# Designing a minibinder against SlyX

The target is the SlyX protein from Rhodobacterales, possibly just one domain of it.

Target sequence: MDIEEHIIELEIKLSEANKLCEDLSDIVAQQANRLDIAERRIQLLMERAAQDEANSSSGITINDTPPPHW

Starting binder, a 94-residue miniprotein: MSEEEIKERFKKLKKLIKSQTKNIKKFKENINEEDEEEIKKFLKKLKELHEDYKSIFSEDKLFGEADKELKDSLTEFIKVVKEVIKKIDKIINR

Co-folded model of the target and the binder:
């Protein structure tokens, strides 16, 4: 096989590899999207937990504060 | 094929190999056990790619006429593909 045929073979194999690399890039993009969605969900859950904690701290509904002394 | 054409095609091949190496490294860095089902689909193709490139790499005539940078780029590409295959095997067989 002469050098031109070797170059052509390598070019064909790299073209095939390029298709595979595109598919791999799609997987990485899907993971980035899933990570972004998970981060937004975690932020929402943390905001709800902070709200619940704040409500619990201020939600001492002591409507039983005794009247001023009297 | 003229020497000028050979040099130009080698230059394009080096650029493509480096780009593909970068993409495969990024893939390696981003896969984990949560991706097992999706990455199994590519294991066979990655093994075929690795064997194809090892076969091309073993052809002394091509590397005897290729510059050092092309040879080094192809060597690095083959190495990174092997590393990805090993990582996928560990994920599947953990």
């Amino acid at each position: 096989m002469d050098i031109e045929e070797h170059i052509i073979e390598l070019e064909i194999k790299l073209s095939e590899a390029n298709k595979l690399c595109e598919d791999l890039s799609d997987i990485v993009a899907q993971q980035a999207n899933r990570l972004d969605i998970a981060e937004r969900r975690i932020q929402l859950l943390m905001e709800r937990a902070a709200q619940d904690e704040a409500n619990s701290s201020s939600g001492i509904t002591i409507n039983d504060t005794p009247p001023p002394h009297w | 094929m003229s020497e000028e054409e050979i040099k130009e095609r080698f230059k394009k091949l080096k650029k493509l190999i480096k780009s593909q190496t970068k993409n495969i490294k990024k893939f390696k860095e981003n896969i984990n056990e949560e991706d097992e089902e999706e990455i199994k689909k590519f294991l066979k193709k990655l093994k075929e790619l690795h064997e194809d490139y090892k076969s091309i790499f073993s052809e002394d005539k091509l590397f005897g006429e290729a510059d050092k940078e092309l040879k080094d780029s192809l060597t690095e590409f083959i190495k990174v593909v092997k590393e990805v295959i090993k990582k996928i095997d560990k994920i599947i067989n953990r």

The site is a helical stretch from target I3 to R34, mixing hydrophobic and polar side chains. All structures and binding effects here come from computation, not experiment. Each mutant is made from the best design so far, called the reference, and compared with it. The first reference is the starting binder, which has no reliably modelled pose.

## 1. N30D

Against the reference, N30D is predicted to be worse. It adds a negative charge to binder helix 1, but neither version settles on the target, so contacts cannot explain the drop.

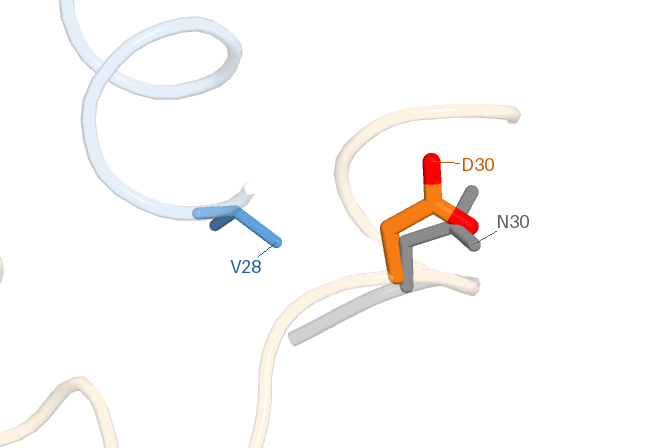
N30D near target V28, with the old binder overlaid on the new pose, the old side chain in gray, the new in orange and target residues in blue. In every panel, a dashed line is a polar contact in that particular model; a bond that most other predictions lack is treated as absent in the text.

## 2. L13S

L13S is worth a look, because it greatly improves predicted binding. The binder now takes a defined pose, with S13 of helix 1 just brushing target L10, E11 and L14. Serine contributes little contact itself, so the likely benefit is room: leucine may keep the helices from seating together. This mutant becomes the reference.

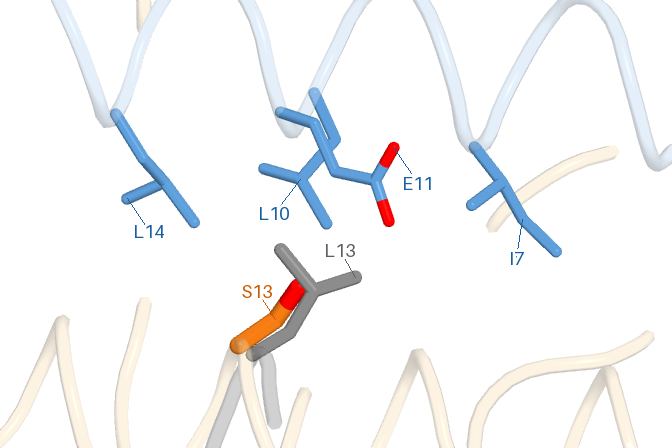
L13S with target I7, L10, E11 and L14.

## 3. R9P+D52S

With R9P+D52S on the binder, predicted binding falls sharply and the pose becomes uncertain. In the reference, R9 of helix 1 lies against target I7 and pairs with target E11, while D52 of helix 2 pairs with target K13. Both salt bridges are removed, and proline may also distort the helix; either edit could be responsible.

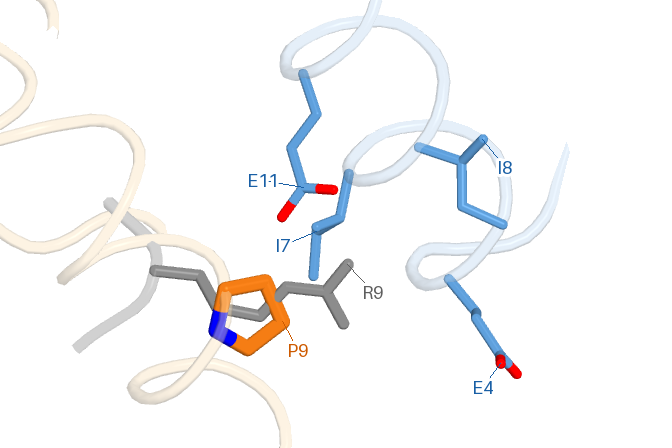
R9P with target E4, I7, I8 and E11.

## 4. I6M+N30L

Compared with the reference, I6M+N30L computes as worse. In helix 1, I6 touches target I3 and I7, whereas methionine keeps only I7. L30 still meets target V28 but lacks the backbone hydrogen bond that N30 makes with target Q31. These losses may outweigh new contacts from binder R9 to target E4 and binder L62 to target I3.

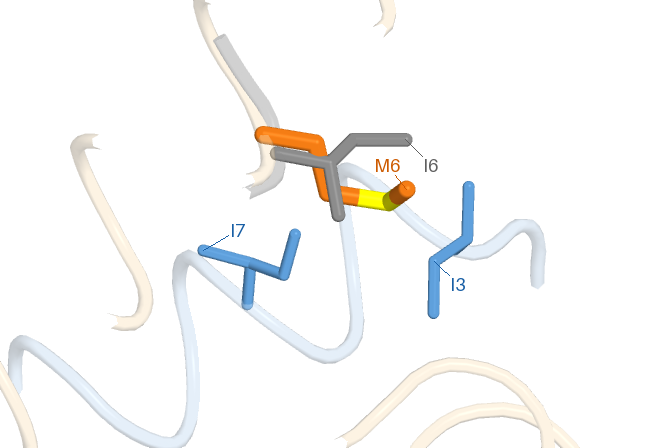
I6M with target I3 and I7.

## 5. K61M

K61M leaves predicted binding about where it is. The helix 3 lysine rests against target H6, and methionine makes no lasting contact, which suggests this edge interaction is dispensable. The reference stays.

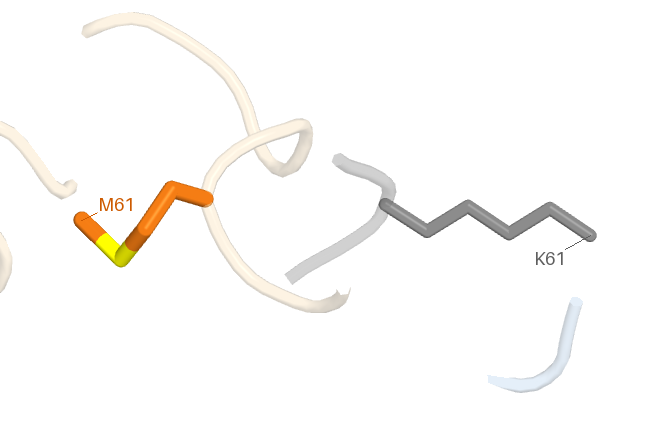
K61M, with the old binder overlaid on the new pose and no target residue near enough to draw.

## 6. K45A

With K45A on the binder, predicted binding is flat. Lysine and alanine both touch target L20 from helix 2, so the long chain and its charge seem unnecessary here. The edit is not kept.

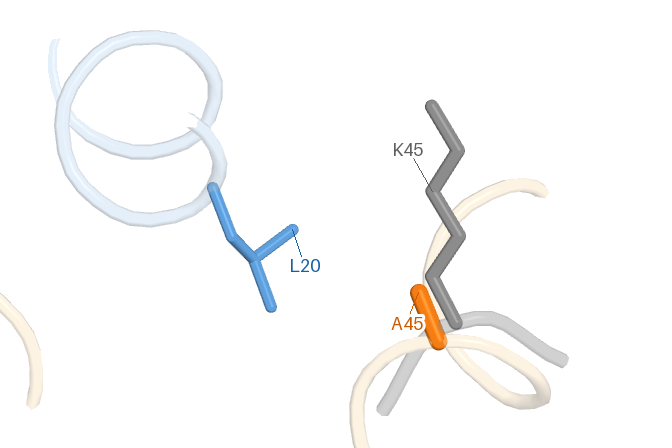
K45A with target L20.

## 7. F27K

Against the reference, F27K is predicted to be far worse, with no dependable pose. The helix 1 phenylalanine covers target L24, I27 and V28. A charged amine is probably too costly to bury on this hydrophobic patch.

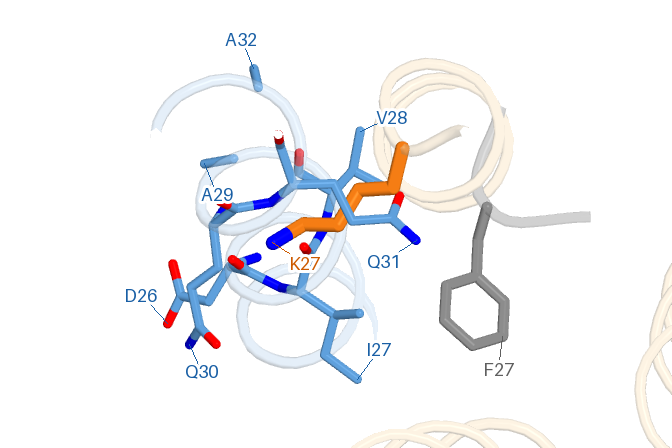
F27K overlaid on the earlier design's pose, with target D26 through A32.

## 8. D35F

D35F is worth a look, because it severely impairs predicted binding and leaves the pose unresolved. D35, in the loop before helix 2, hydrogen-bonds to target Q31. Phenylalanine cannot make that bond, and its bulky ring may also upset the loop.

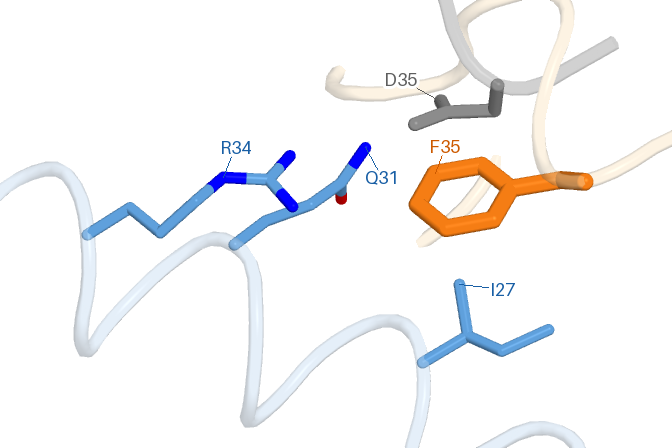
D35F overlaid on the earlier design's pose, with target I27, Q31 and R34.

## 9. E38G+D52I

With E38G+D52I on the binder, predicted binding goes up. Both sit in helix 2, where position 38 only grazes the target before and after. D52 pairs with target K13 but lies close to the like-charged target E16. Isoleucine trades that mixed arrangement for packing against target K13, E16 and A17, plausibly a better fit, though the edits are not tested apart.

Helix 1 contacts also move toward target I3 and L10, while some with target L14 and C21 disappear. Both edits join L13S in the reference.

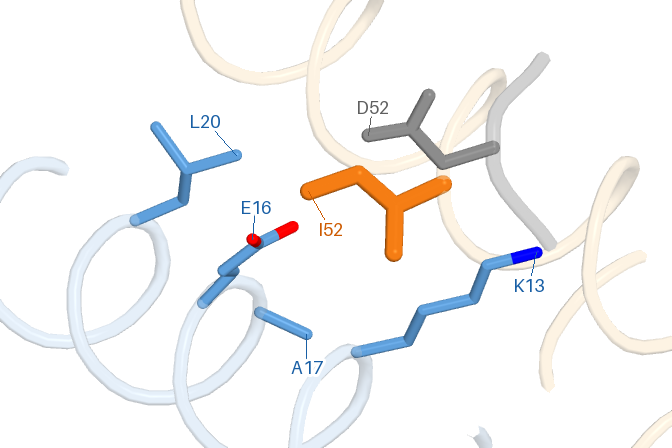
D52I with target K13, E16, A17 and L20, the old binder overlaid on the new pose.

## 10. F10Q+L49F

Relative to the reference, F10Q+L49F computes as far worse. F10 in helix 1 spans target I3, I7 and L10, while polar glutamine keeps only I7. L49 in helix 2 fits against target A17, L20 and C21, and phenylalanine loses C21. The pose shifts and other packing is lost, perhaps from less hydrophobic cover at one position, awkward bulk at the other, or both.

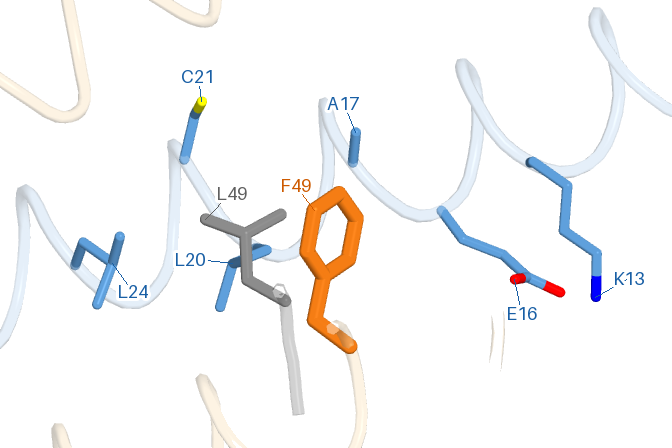
L49F with target K13, E16, A17, L20, C21 and L24.

## 11. L16F+Y53R

L16F+Y53R greatly weakens predicted binding, and no clear pose remains. Binder L16 and Y53 meet target L14 from helices 1 and 2, and Y53 also touches target A17. A larger ring could crowd this spot, and arginine would bring charge into it; their effects cannot be separated.

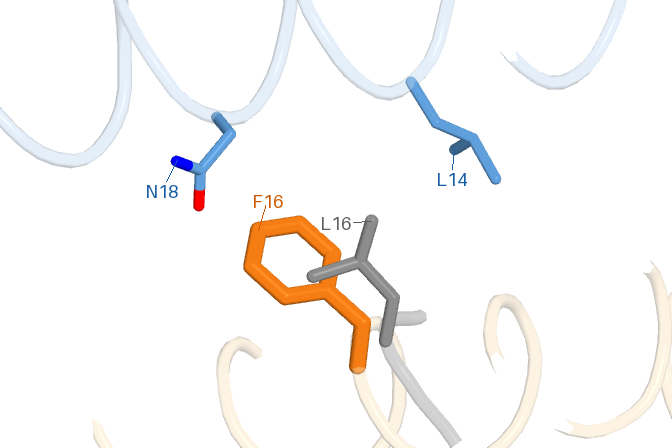
L16F overlaid on the earlier design's pose, with target L14 and N18.

## 12. E59N

With E59N on the binder, predicted binding holds level. The loop glutamate sits near the like-charged target E9, while asparagine hydrogen-bonds to target H6. The swap looks favorable locally, but contacts elsewhere are both gained and lost, and the reference stays.

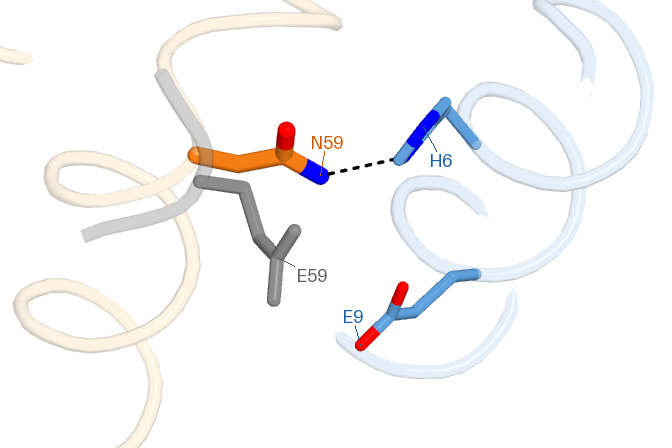
E59N with target H6 and E9.

## 13. F42Y+L49V

Against the reference, F42Y+L49V is predicted to be worse. In helix 2, F42 touches target L24, I27 and V28; tyrosine gives up V28 and hydrogen-bonds to target Q31. The shorter V49 no longer reaches target A17. The new bond apparently fails to repay the lost packing, although neither edit is isolated.

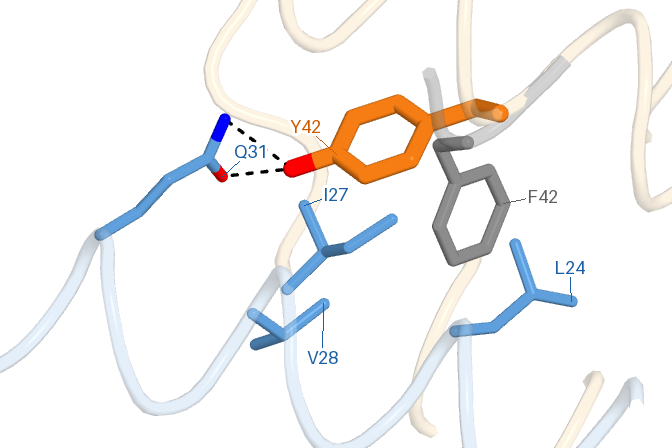
F42Y with target L24, I27, V28 and Q31.

## 14. K18E+N32D

K18E+N32D is worth a look, because it sharply lowers predicted binding. Position 18 in helix 1 has no stable target contact either way. Loop residue N32 lies against target Q31 and makes a backbone hydrogen bond with it, while aspartate disengages, as does neighboring binder I31. That loss may matter, as may adding negative charge to a binder facing an acidic target.

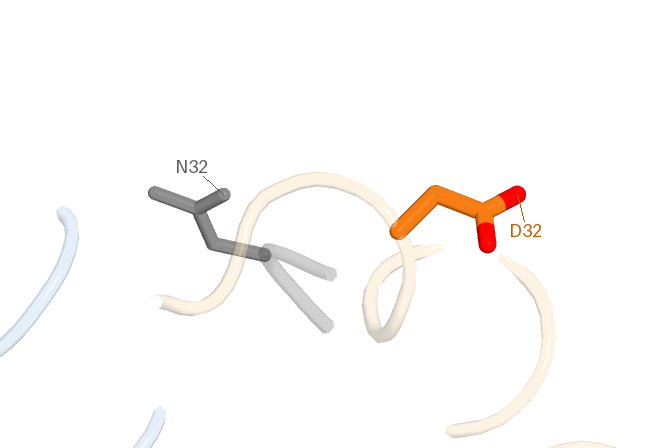
N32D, with the old binder overlaid on the new pose and no target residue near enough to draw.

## 15. K45R+E59S

With K45R+E59S on the binder, predicted binding is essentially unchanged. In this reference K45 touches target D23 and L24 and forms a salt bridge with D23, all of which arginine preserves. S59 removes the charge near target E9 and skims target H6. Both positions again look tolerant, and neither edit is kept.

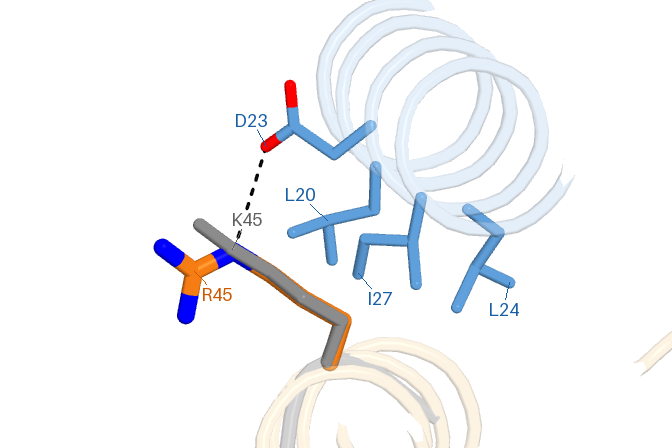
K45R with target L20, D23, L24 and I27.

## 16. R9Q+I56T

Compared with the reference, R9Q+I56T computes as far worse, without a settled pose. Glutamine cannot reproduce R9's salt bridge to target E11. Threonine is smaller and more polar than I56, which rests on target L10, K13 and L14 from helix 2. Both mutants replacing R9 lose the pose, suggesting it matters, but each carries a second edit.

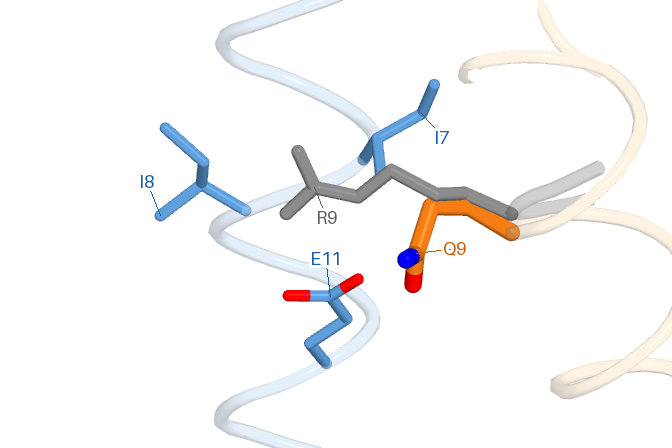
R9Q with target I7, I8 and E11.

## 17. N23F+F42A

N23F+F42A improves predicted binding. N23 in helix 1 makes no persistent contact, whereas phenylalanine lies across target C21, L24 and S25. Meanwhile A42 keeps only faint contact with target L24 and I27. In effect, aromatic cover of target L24 moves from helix 2 to helix 1, and the smaller residue may help accommodate it, though neither edit can be credited alone.

Binder L46 also reaches target L24, binder E37 pairs with target R34, and binder D35 loses its hydrogen bond to target Q31. The mutant becomes the reference.

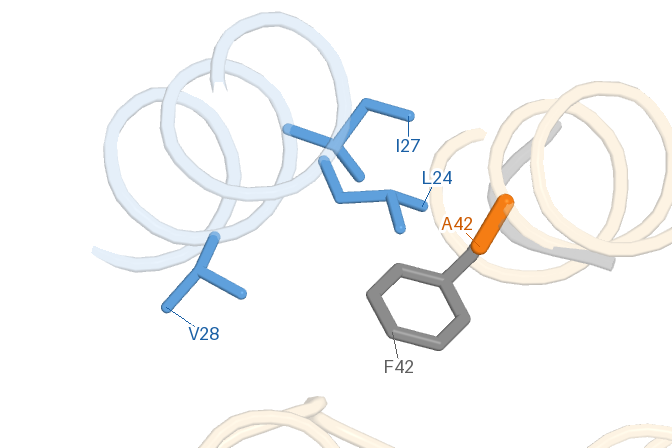
F42A with target L24, I27 and V28.

## 18. I17V+K61E

With I17V+K61E on the binder, predicted binding stays flat. Valine keeps isoleucine's contact from helix 1 to target L14, and position 61 stays clear of the target with either charge. The reference is unchanged.

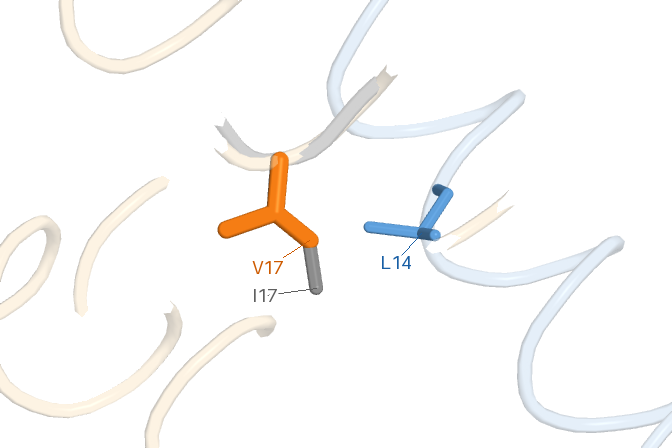
I17V with target L14.

## 19. F27M+E37F

Against the reference, F27M+E37F is predicted to be equivalent, and it is not kept. M27 holds target V28 but lets go of target L24. F37 replaces the salt bridge to target R34 with packing against it. Methionine, unlike lysine, keeps position 27 hydrophobic, which may explain the tolerance, although F23 is now present too.

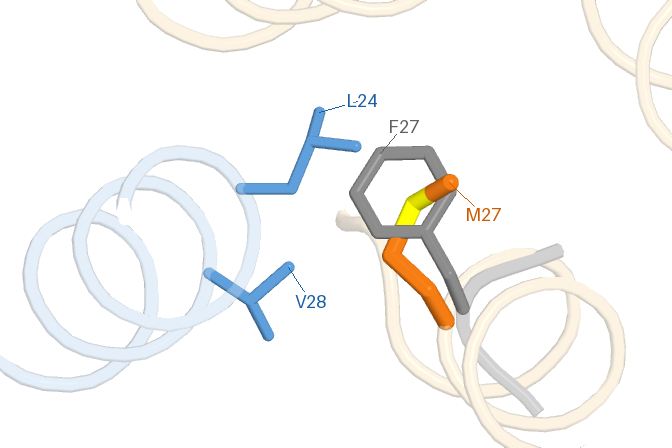
F27M with target L24 and V28.

## The final design

The best design is L13S+N23F+E38G+F42A+D52I. It is predicted to bind far better than the start, with a confidently modelled interface.

Final sequence: MSEEEIKERFKKSKKLIKSQTKFIKKFKENINEEDEEGIKKALKKLKELHEIYKSIFSEDKLFGEADKELKDSLTEFIKVVKEVIKKIDKIINR

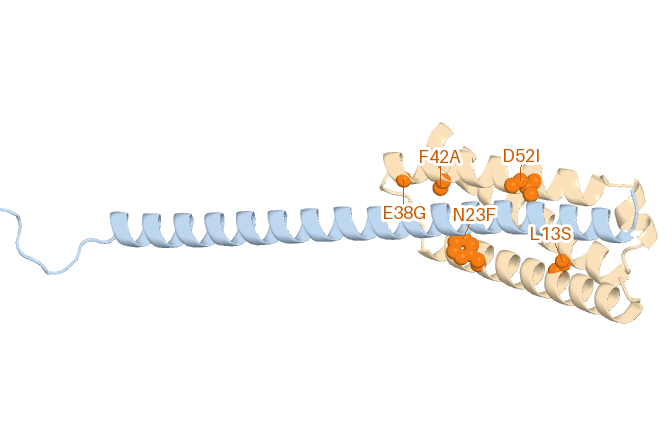
The final complex, with the target pale blue, the binder pale orange and side chains that differ from the start as orange spheres.

## What SlyX wants from a binder

The predictions favor two binder helices laid along the target's hydrophobic stripe. Binder I6 and F10 cover the end around target I3 and I7, while L16, I17, Y53 and I56 surround target L14. A small side chain at binder position 13 is the clearest single gain. Farther along, the models favor leucine at 49 against target A17, L20 and C21, and a hydrophobic residue at 27 against target V28. Isoleucine at 52 is favored together with G38, and phenylalanine at 23 together with A42.

Polar contacts line the edges. The predictions support keeping binder R9 paired with target E11, and binder N32 and D35 beside target Q31, with D35 also pairing with target R34. Binder positions 45, 59 and 61 tolerate the substitutions tried, with no predicted gain.

The models disfavor leucine at binder position 13, lysine at 27 and phenylalanine at 35. Paired edits also argue, less directly, against polar replacements at 10 and 56, arginine at 53, resizing L49 and making the loop more acidic at 32.